Researcher: The target is the toxin MazF: MIFQEPGEVWFIELENSRGHEQSGTRPAVVLAKSYGMHTVVPFTTSENAANFPHTHMVEPDSQNGLLSLSFAMCFQVLSLDEDRFLRKAGVLSESDLNCIKELLRDLLDL

The starting antibody Fv, with heavy (HC) and light (LC) chains each numbered sequentially, is: VH: QITLKESGPTLVKPTQTLTLTCTFSGFLLNEVGQAMSWIRQPPGKALEWLASIKYNDGKKYNPSLKSRLTVTKDTSKNQVVLTMTNMDPVDTATYYCARGENMYFDYWGQGTLVTVSS VL: DIQMTQSPSSLSTSVGDRVTITCRASQDVFYLLAWYQQKPGKAPKLLIYDANTLQSGVASRFSGSGSGTDFTFTISSLQPEDVATYFCQQVYLRPWTFGQGTKLEIK

Predicted structure:
């Protein structure tokens, strides 16, 4: 097992925070690794996510390892330490990865 | 072939410290993604996760027991050690070590029954 | 902590029968749920992970379904060797928690 590489989908642990904040485990796609950290976009299966800007729908398949229809929430892009990565699920198609990257460019005005 | 085996005392008096060792073979704990956990099962009751230790020495503890637990590893000896302080009769249980590839426990030791009584 | 409640607590049925056991989580755990089999005096054995994915080497008569808070474990045709206690486990949020088990017996 080597490193989390861009395009890979991993289960990540959004660890417990204080009081009213929610945490939990969910899949995320790795976009970059830099400065000892990994930049990821998390997925949700909540259908309400389709109503938000900067989300991308990804259909489950054997390559990406998602088990149900999922929405990449690009507006929730974050950096995580390697310690937060639990299990590799698969790899996104180049098409899905590119869509996510384009949404991030738009969000970040790049 | 992956094997795990728990060793340590089977009888402990209240207030004493329990130390259990899990000796494993068939995999390397220092490989990325590997983790070992301790789980206990009181007689006739549900399993309870106690602690985990990862390849990178990351440690997680059940919050209800965190002040009493310490988990360490010695990868050169293929061992993981659990220490639990201030034992009480309610801590009587079978203690298991298990391999989790970071989430689910796919290989378990046979377990060791630890009885806490005066 | 997320509580996992199984039902029934025990079940007695005949060889060849279909067995259904349910597990309910106190909050949404997505599909991050496992089922284990534990025979008397033995350690648990992982049967199903991610709610419905069969662990390697496990007989195809075992299956799982569900997501969110309601999960089902099924044995399509009970065999004598399936006498055991069955547990669910969530891995959505630490501490990871287990159901209290369903003891399965043959009439």
């Amino acid at each position: 097992m080597i490193f989390q590489e861009p395009g890979e989908v991993w289960f990540i642990e959004l660890e417990n925070s204080r009081g009213h904040e929610q945490s939990g485990t969910r899949p995320a796609v790795v976009l970059a690794k830099s400065y000892g950290m990994h930049t990821v976009v998390p997925f949700t299966t909540s259908e309400n996510a389709a109503n938000f800007p900067h989300t991308h729908m990804v259909e489950p398949d054997s390559q990406n390892g998602l088990l149900s229809l999922s929405f990449a929430m690009c507006f929730q892009v974050l950096s995580l330490d390697e310690d937060r990565f639990l299990r590799k699920a698969g790899v996104l198609s180049e098409s899905d990865l590119n869509c996510i990257k384009e949404l991030l460019r738009d969000l970040l005005d790049l | 072939q992956i094997t795990l085996k728990e060793s340590g005392p089977t009888l402990v008096k209240p207030t004493q410290t329990l130390t259990l060792t899990c000796t494993f073979s068939g995999f390397l704990l220092n490989e990325v993604g590997q983790a070992m956990s301790w789980i206990r099962q009181p007689p006739g009751k549900a399993l309870e996760w106690l602690a985990s230790i990862k390849y990178n020495d990351g440690k997680k503890y059940n919050p209800s027991l965190k002040s009493r637990l310490t988990v360490t590893k010695d990868t050169s000896k293929n061992q993981v050690v659990l220490t639990m302080t201030n034992m009480d009769p309610v801590d009587t249980a079978t203690y298991y070590c298990a391999r989790g590839e970071n989430m689910y426990f796919d290989y378990w030791g046979q377990g060791t029954l630890v009885t806490v009584s005066s | 902590d997320i509580q996992m409640t199984q039902s029934p607590s025990s079940l007695s049925t005949s060889v060849g029968d279909r067995v259904t056991i349910t597990c309910r989580a106190s909050q949404d755990v997505f599909y991050l749920l496992a089922w284990y089999q534990q025979k008397p005096g033995k350690a648990p054995k992982l049967l199903i992970y991610d709610a419905n994915t069969l662990q390697s080497g496990v007989a195809s008569r075992f299956s799982g379904s569900g997501s969110g808070t309601d999960f089902t474990f099924t044995i399509s045709s009970l065999q004598p060797e399936d006498v055991a206690t069955y547990f669910c486990q969530q891995v959505y949020l630490r501490p990871w928690t287990f159901g209290q088990g369903t003891k399965l017996e043959i009439k």

Modeller: All structures and binding effects here are computed, and would need experiments to confirm them.

Researcher: What happens with HC G58E, LC Y92W and LC L93I together?

Modeller: This mutant is predicted to bind far worse than the start. Beforehand, LC Y92 in CDR-L3 rests against target G24 and T25, hydrogen-bonding to T25 through its backbone. HC G58 only grazes target D83, as LC L93 does target N16 and G24. The mutant has no reliable modelled pose, so the cause is unclear.

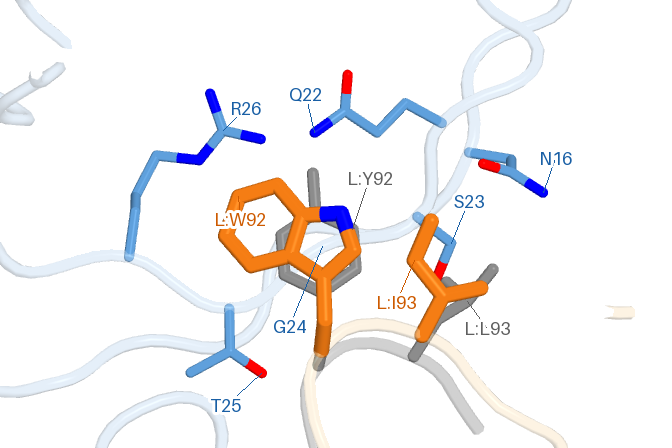
LC Y92W and L93I near target N16 and Q22 to R26, with old side chains gray, new ones orange and target residues blue. Each close-up shows one of several predicted models, with close polar atoms joined by dashes; a bond that most other predictions lack is treated as absent in the text.

Researcher: And LC Y92W alone?

Modeller: It ranks lower than the start. Tryptophan keeps the packing and backbone hydrogen bonds and also reaches target S23, so the contacts don't explain the loss.

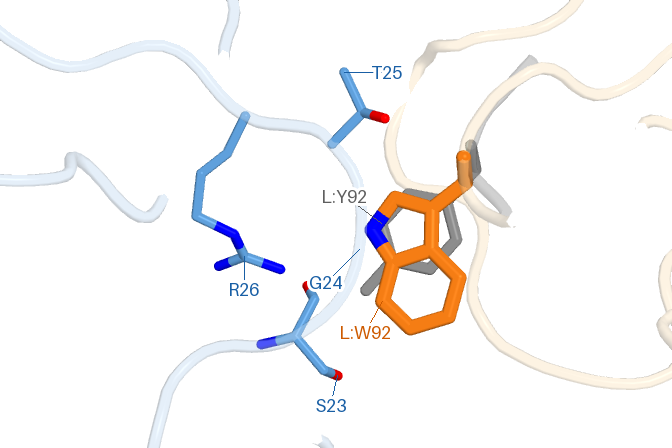
LC Y92W beside target S23 to R26.

Researcher: What about LC Y92K?

Modeller: Predicted binding is about unchanged. Lysine keeps the backbone bonds to target T25 and trades ring packing for a hydrogen bond to the target S23 backbone. Its positive charge sits near target R26, which may offset any benefit.

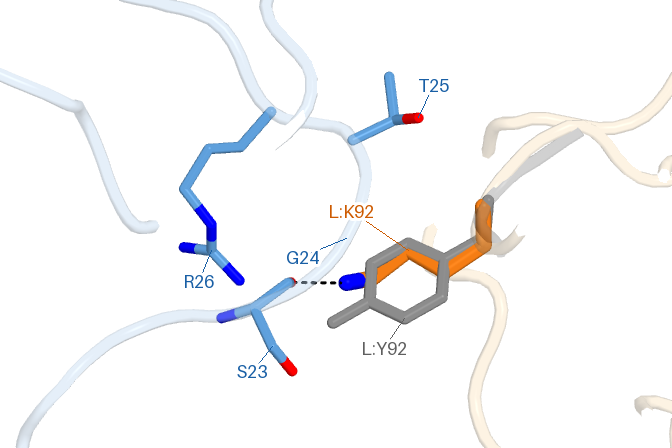
LC Y92K with target S23 to R26.

Researcher: How do HC M103W, LC Y31W and LC Y92Q fare together?

Modeller: They rank about level with the start. In CDR-H3, HC M103 nestles against target F11, L86 and R87, whereas tryptophan finds no lasting contact. LC W31 adds packing against target P27 and L66, and LC Q92 bonds to the backbone of target S23 and T25. The binder shifts, gaining CDR-L1 contacts but losing CDR-H2 hydrogen bonds to target E82 and D83, changes that may cancel.

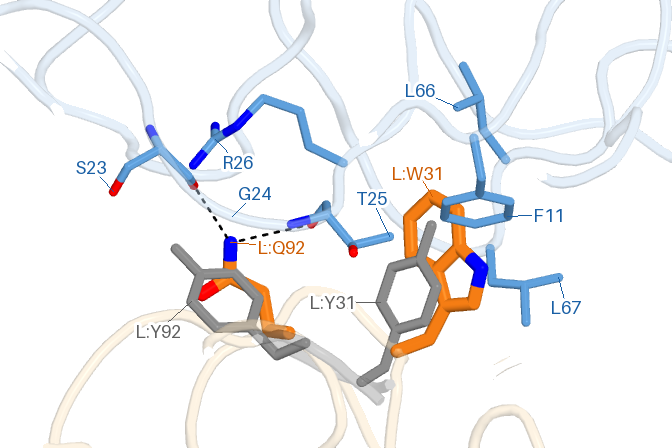
LC Y31W and Y92Q with target F11, S23 to R26, L66 and L67.

Researcher: And LC Y31G, D50P and Y92F?

Modeller: Again the predicted effect is neutral. LC G31 gives up tyrosine's packing against target F11 and L67, LC P50 loses the salt bridge to target R87, and LC F92 keeps tyrosine's contacts. New hydrogen bonds from HC N102 and Y104 to target R87 may compensate.

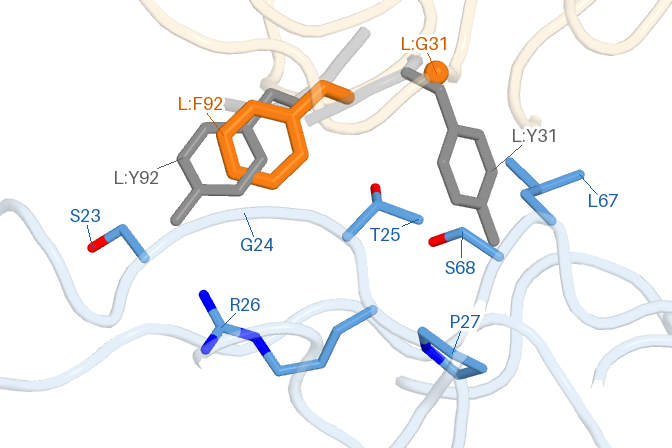
LC Y92F and Y31G with target S23 to P27, L67 and S68.

Researcher: What does the framework mutation LC Y49E do?

Modeller: It makes no clear difference to predicted binding, so the start remains the best design so far. Tyrosine only brushes target R87, while glutamate forms a salt bridge with it. That arginine already pairs with LC D50, so another acid may add little.

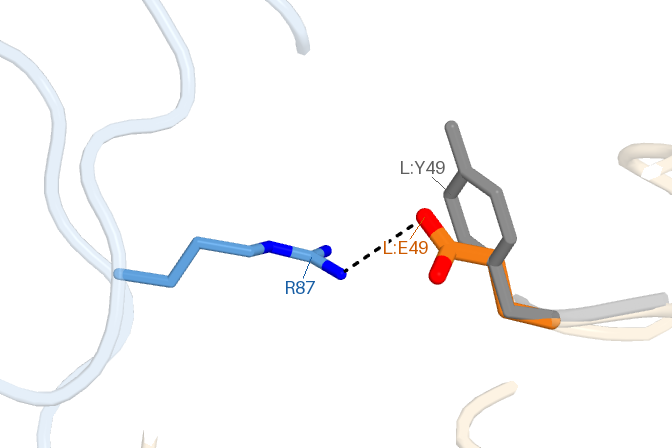
LC Y49E beside target R87.

Researcher: What about LC Y31M, in CDR-L1?

Modeller: It is predicted to bind better and becomes the best design so far. Tyrosine lies against target F11 and L67, methionine against L67 alone. A flexible, nonpolar side chain may fit that leucine more comfortably, though the contacts alone don't explain the gain.

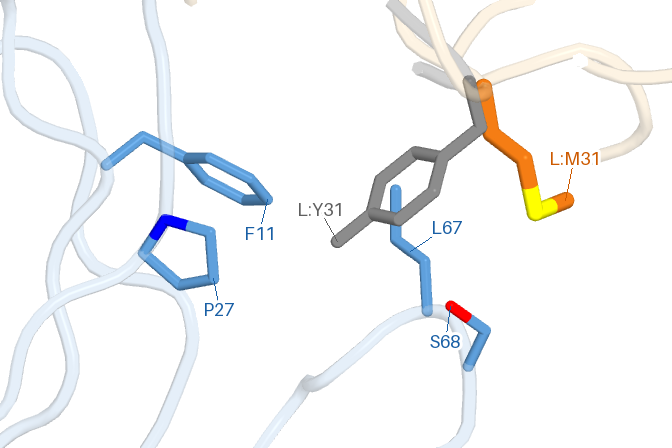
LC Y31M with target F11, P27, L67 and S68.

Researcher: On that background, what about LC F30Y, D50I and Y92A?

Modeller: The predicted loss is large. LC F30 scarcely meets target T45, but isoleucine removes the charge that pairs with target R87, and alanine removes a side chain that here engages target S23 through R26. Either might matter, but the mutant cannot be placed with confidence and no single mutation can be blamed.

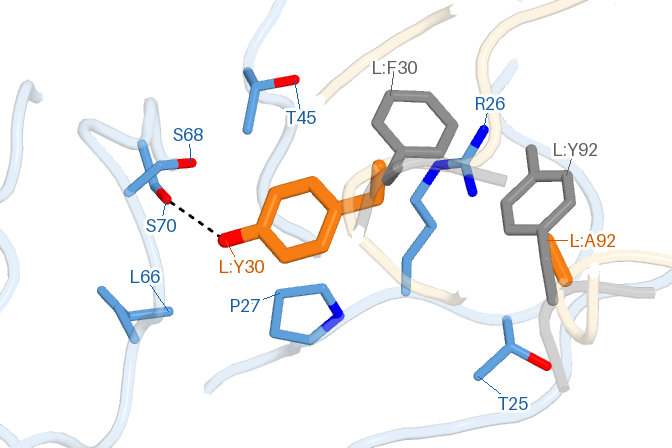
LC Y92A and F30Y near target T25 to P27, T45 and L66.

Researcher: And HC M103Y?

Modeller: It ranks far lower than the best design so far. No dependable pose emerges, but a rigid ring may fit poorly where methionine bends against target F11, L86 and R87. Tryptophan also lost those contacts, although its accompanying mutations may have masked a cost.

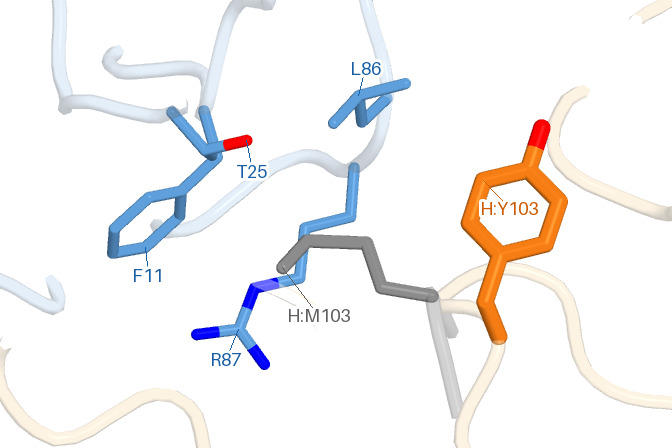
HC M103Y with target F11, T25, L86 and R87.

Researcher: How does LC L93D do?

Modeller: It is predicted to bind much more weakly. Leucine only skims target G24 and the mutant's placement is uncertain, so contacts offer no explanation. A charge here might unsettle CDR-L3.

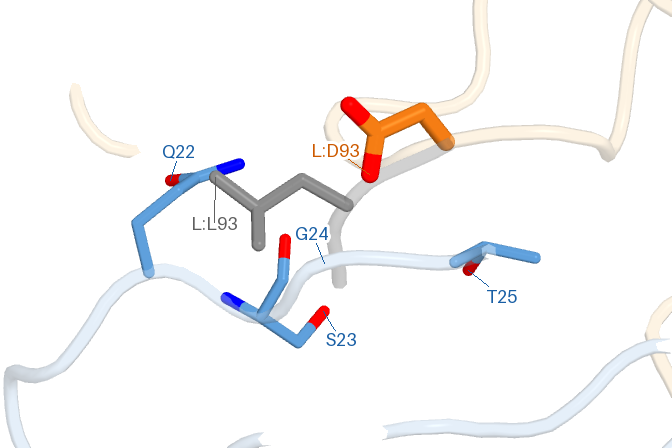
LC L93D near target Q22 to T25.

Researcher: What about LC D50W?

Modeller: The predicted effect is strongly negative. Aspartate touches target L67 and pairs with target R87, while tryptophan yields no trustworthy pose. Proline was tolerated in a combination without that salt bridge, so bulk may matter as well as charge.

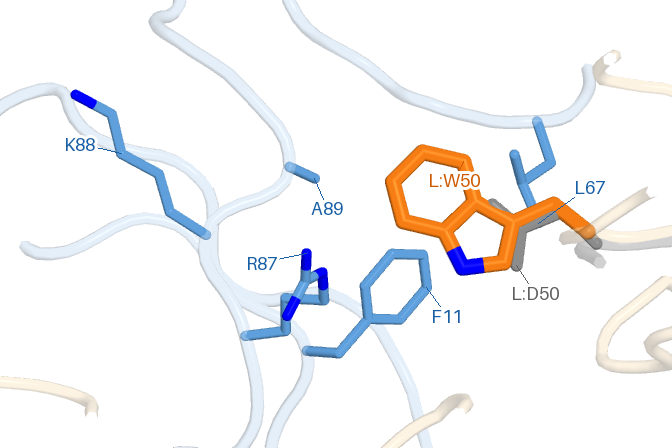
LC D50W with target F11, L67 and R87 to A89.

Researcher: And LC Y92L?

Modeller: This mutant is predicted to bind worse. Leucine retains the backbone bonds to target T25, but loses tyrosine's packing against target G24 and T25 and its hydrogen bonds to target S23 and R26. Unlike lysine, it offers no polar contact in exchange, which may account for the difference.

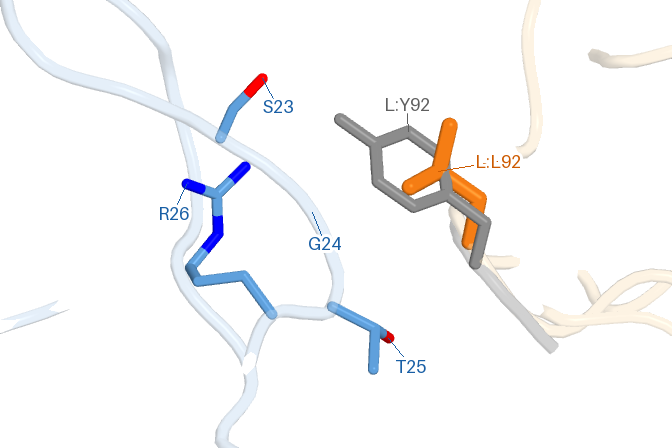
LC Y92L beside target S23 to R26.

Researcher: What does HC N56T do in CDR-H2?

Modeller: It brings a predicted gain and is carried forward with LC M31. In this background asparagine hardly reaches target E82 and D83, whereas threonine packs against E82 and hydrogen-bonds to D83. Its methyl and hydroxyl groups seem suited to this acidic helical patch. HC Y55 also gains a hydrogen bond to target Q4, while LC Y92 loses its bond to target R26.

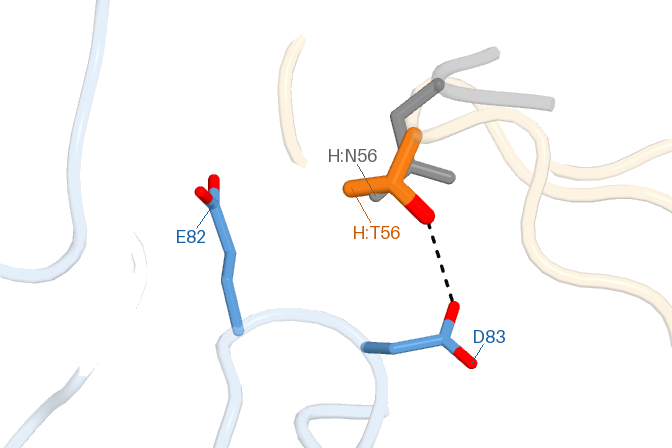
HC N56T beside target E82 and D83.

Researcher: And HC G33T, in CDR-H1?

Modeller: It is predicted to bind more tightly, giving a new best design so far. Glycine makes only glancing contact with target L86, while threonine supplies a side chain that rests against target W10. Nearby, HC E31 gains hydrogen bonds to the backbone of target M1 and I2. The loop may sit better, although some contacts go, including that between HC Y55 and target Q4.

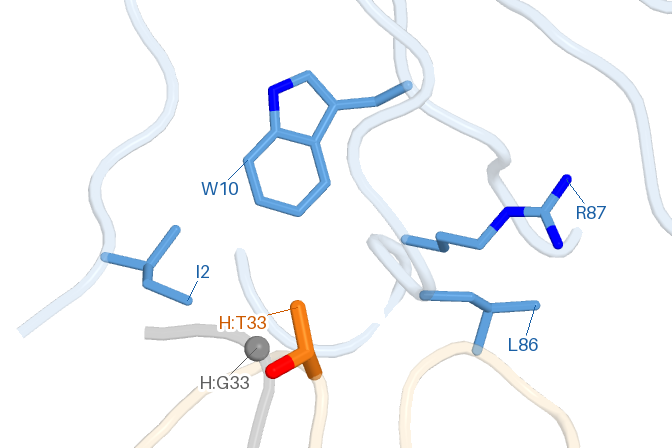
HC G33T with target I2, W10, L86 and R87.

Researcher: What about HC G58A with LC F30D and LC Y92K?

Modeller: The mutant ranks higher, and all three mutations are kept. HC A58 packs against target D83 and LC D30 hydrogen-bonds to target T45, both replacing marginal contacts. LC K92 loses the ring packing and the bond to target S23, but adds a bond to the target T25 backbone, despite lying near the like charge of target R26. Lysine alone was neutral earlier, so the other mutations may contribute, but neither is isolated.

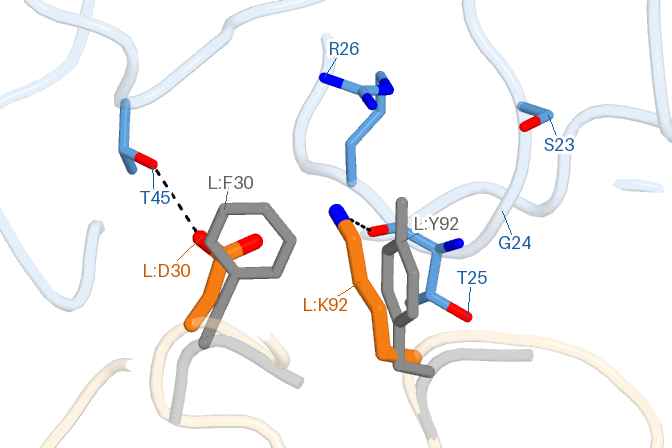
LC Y92K and F30D with target S23 to R26 and T45.

Researcher: And HC V32T?

Modeller: It ranks about the same, so valine stays. Packing against target W10 and F85 gives way to hydrogen bonds with the backbone of target E82 and F85, apparently an even trade between similarly shaped side chains.

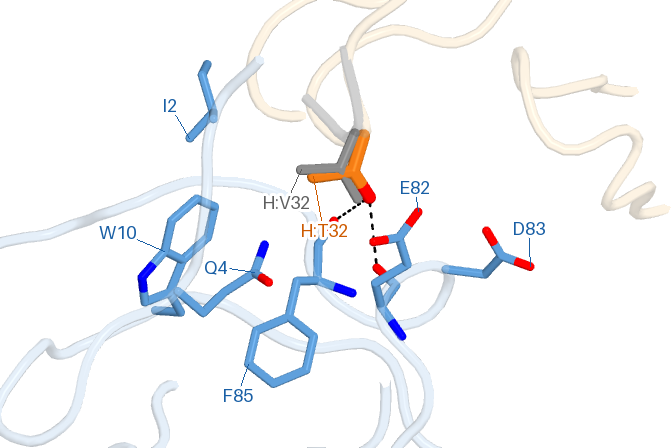
HC V32T near target W10, E82, D83 and F85.

Researcher: Which design is best overall?

Modeller: The one carrying HC G33T, N56T and G58A with LC F30D, Y31M and Y92K. It has a confidently modelled interface and is predicted to bind far better than the start: VH: QITLKESGPTLVKPTQTLTLTCTFSGFLLNEVTQAMSWIRQPPGKALEWLASIKYTDAKKYNPSLKSRLTVTKDTSKNQVVLTMTNMDPVDTATYYCARGENMYFDYWGQGTLVTVSS VL: DIQMTQSPSSLSTSVGDRVTITCRASQDVDMLLAWYQQKPGKAPKLLIYDANTLQSGVASRFSGSGSGTDFTFTISSLQPEDVATYFCQQVKLRPWTFGQGTKLEIK

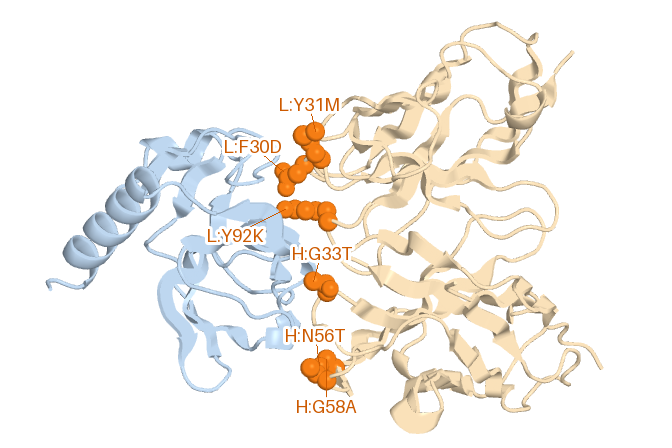
The whole final complex, with MazF pale blue, the binder pale orange and side chains that differ from the start as orange spheres.

Researcher: What does this target want from a binder?

Modeller: The predictions favor flexible, nonpolar side chains at the hydrophobic surface: HC M103 against target F11, L86 and R87, and LC M31 against target L67. They also favor small side chains that make close contact, with HC T33 at target W10 and threonine at HC 56 near target E82 and D83. HC A58 and LC D30 are supported only as a set with LC K92.

The best model retains salt bridges from LC D50 to target R87, LC R94 to target E13 and HC K60 to target E15. LC 92 holds target T25 through its backbone, with tyrosine or lysine preferred to tryptophan or leucine. The predictions argue against tyrosine at HC 103, tryptophan at LC 50 and aspartate at LC 93.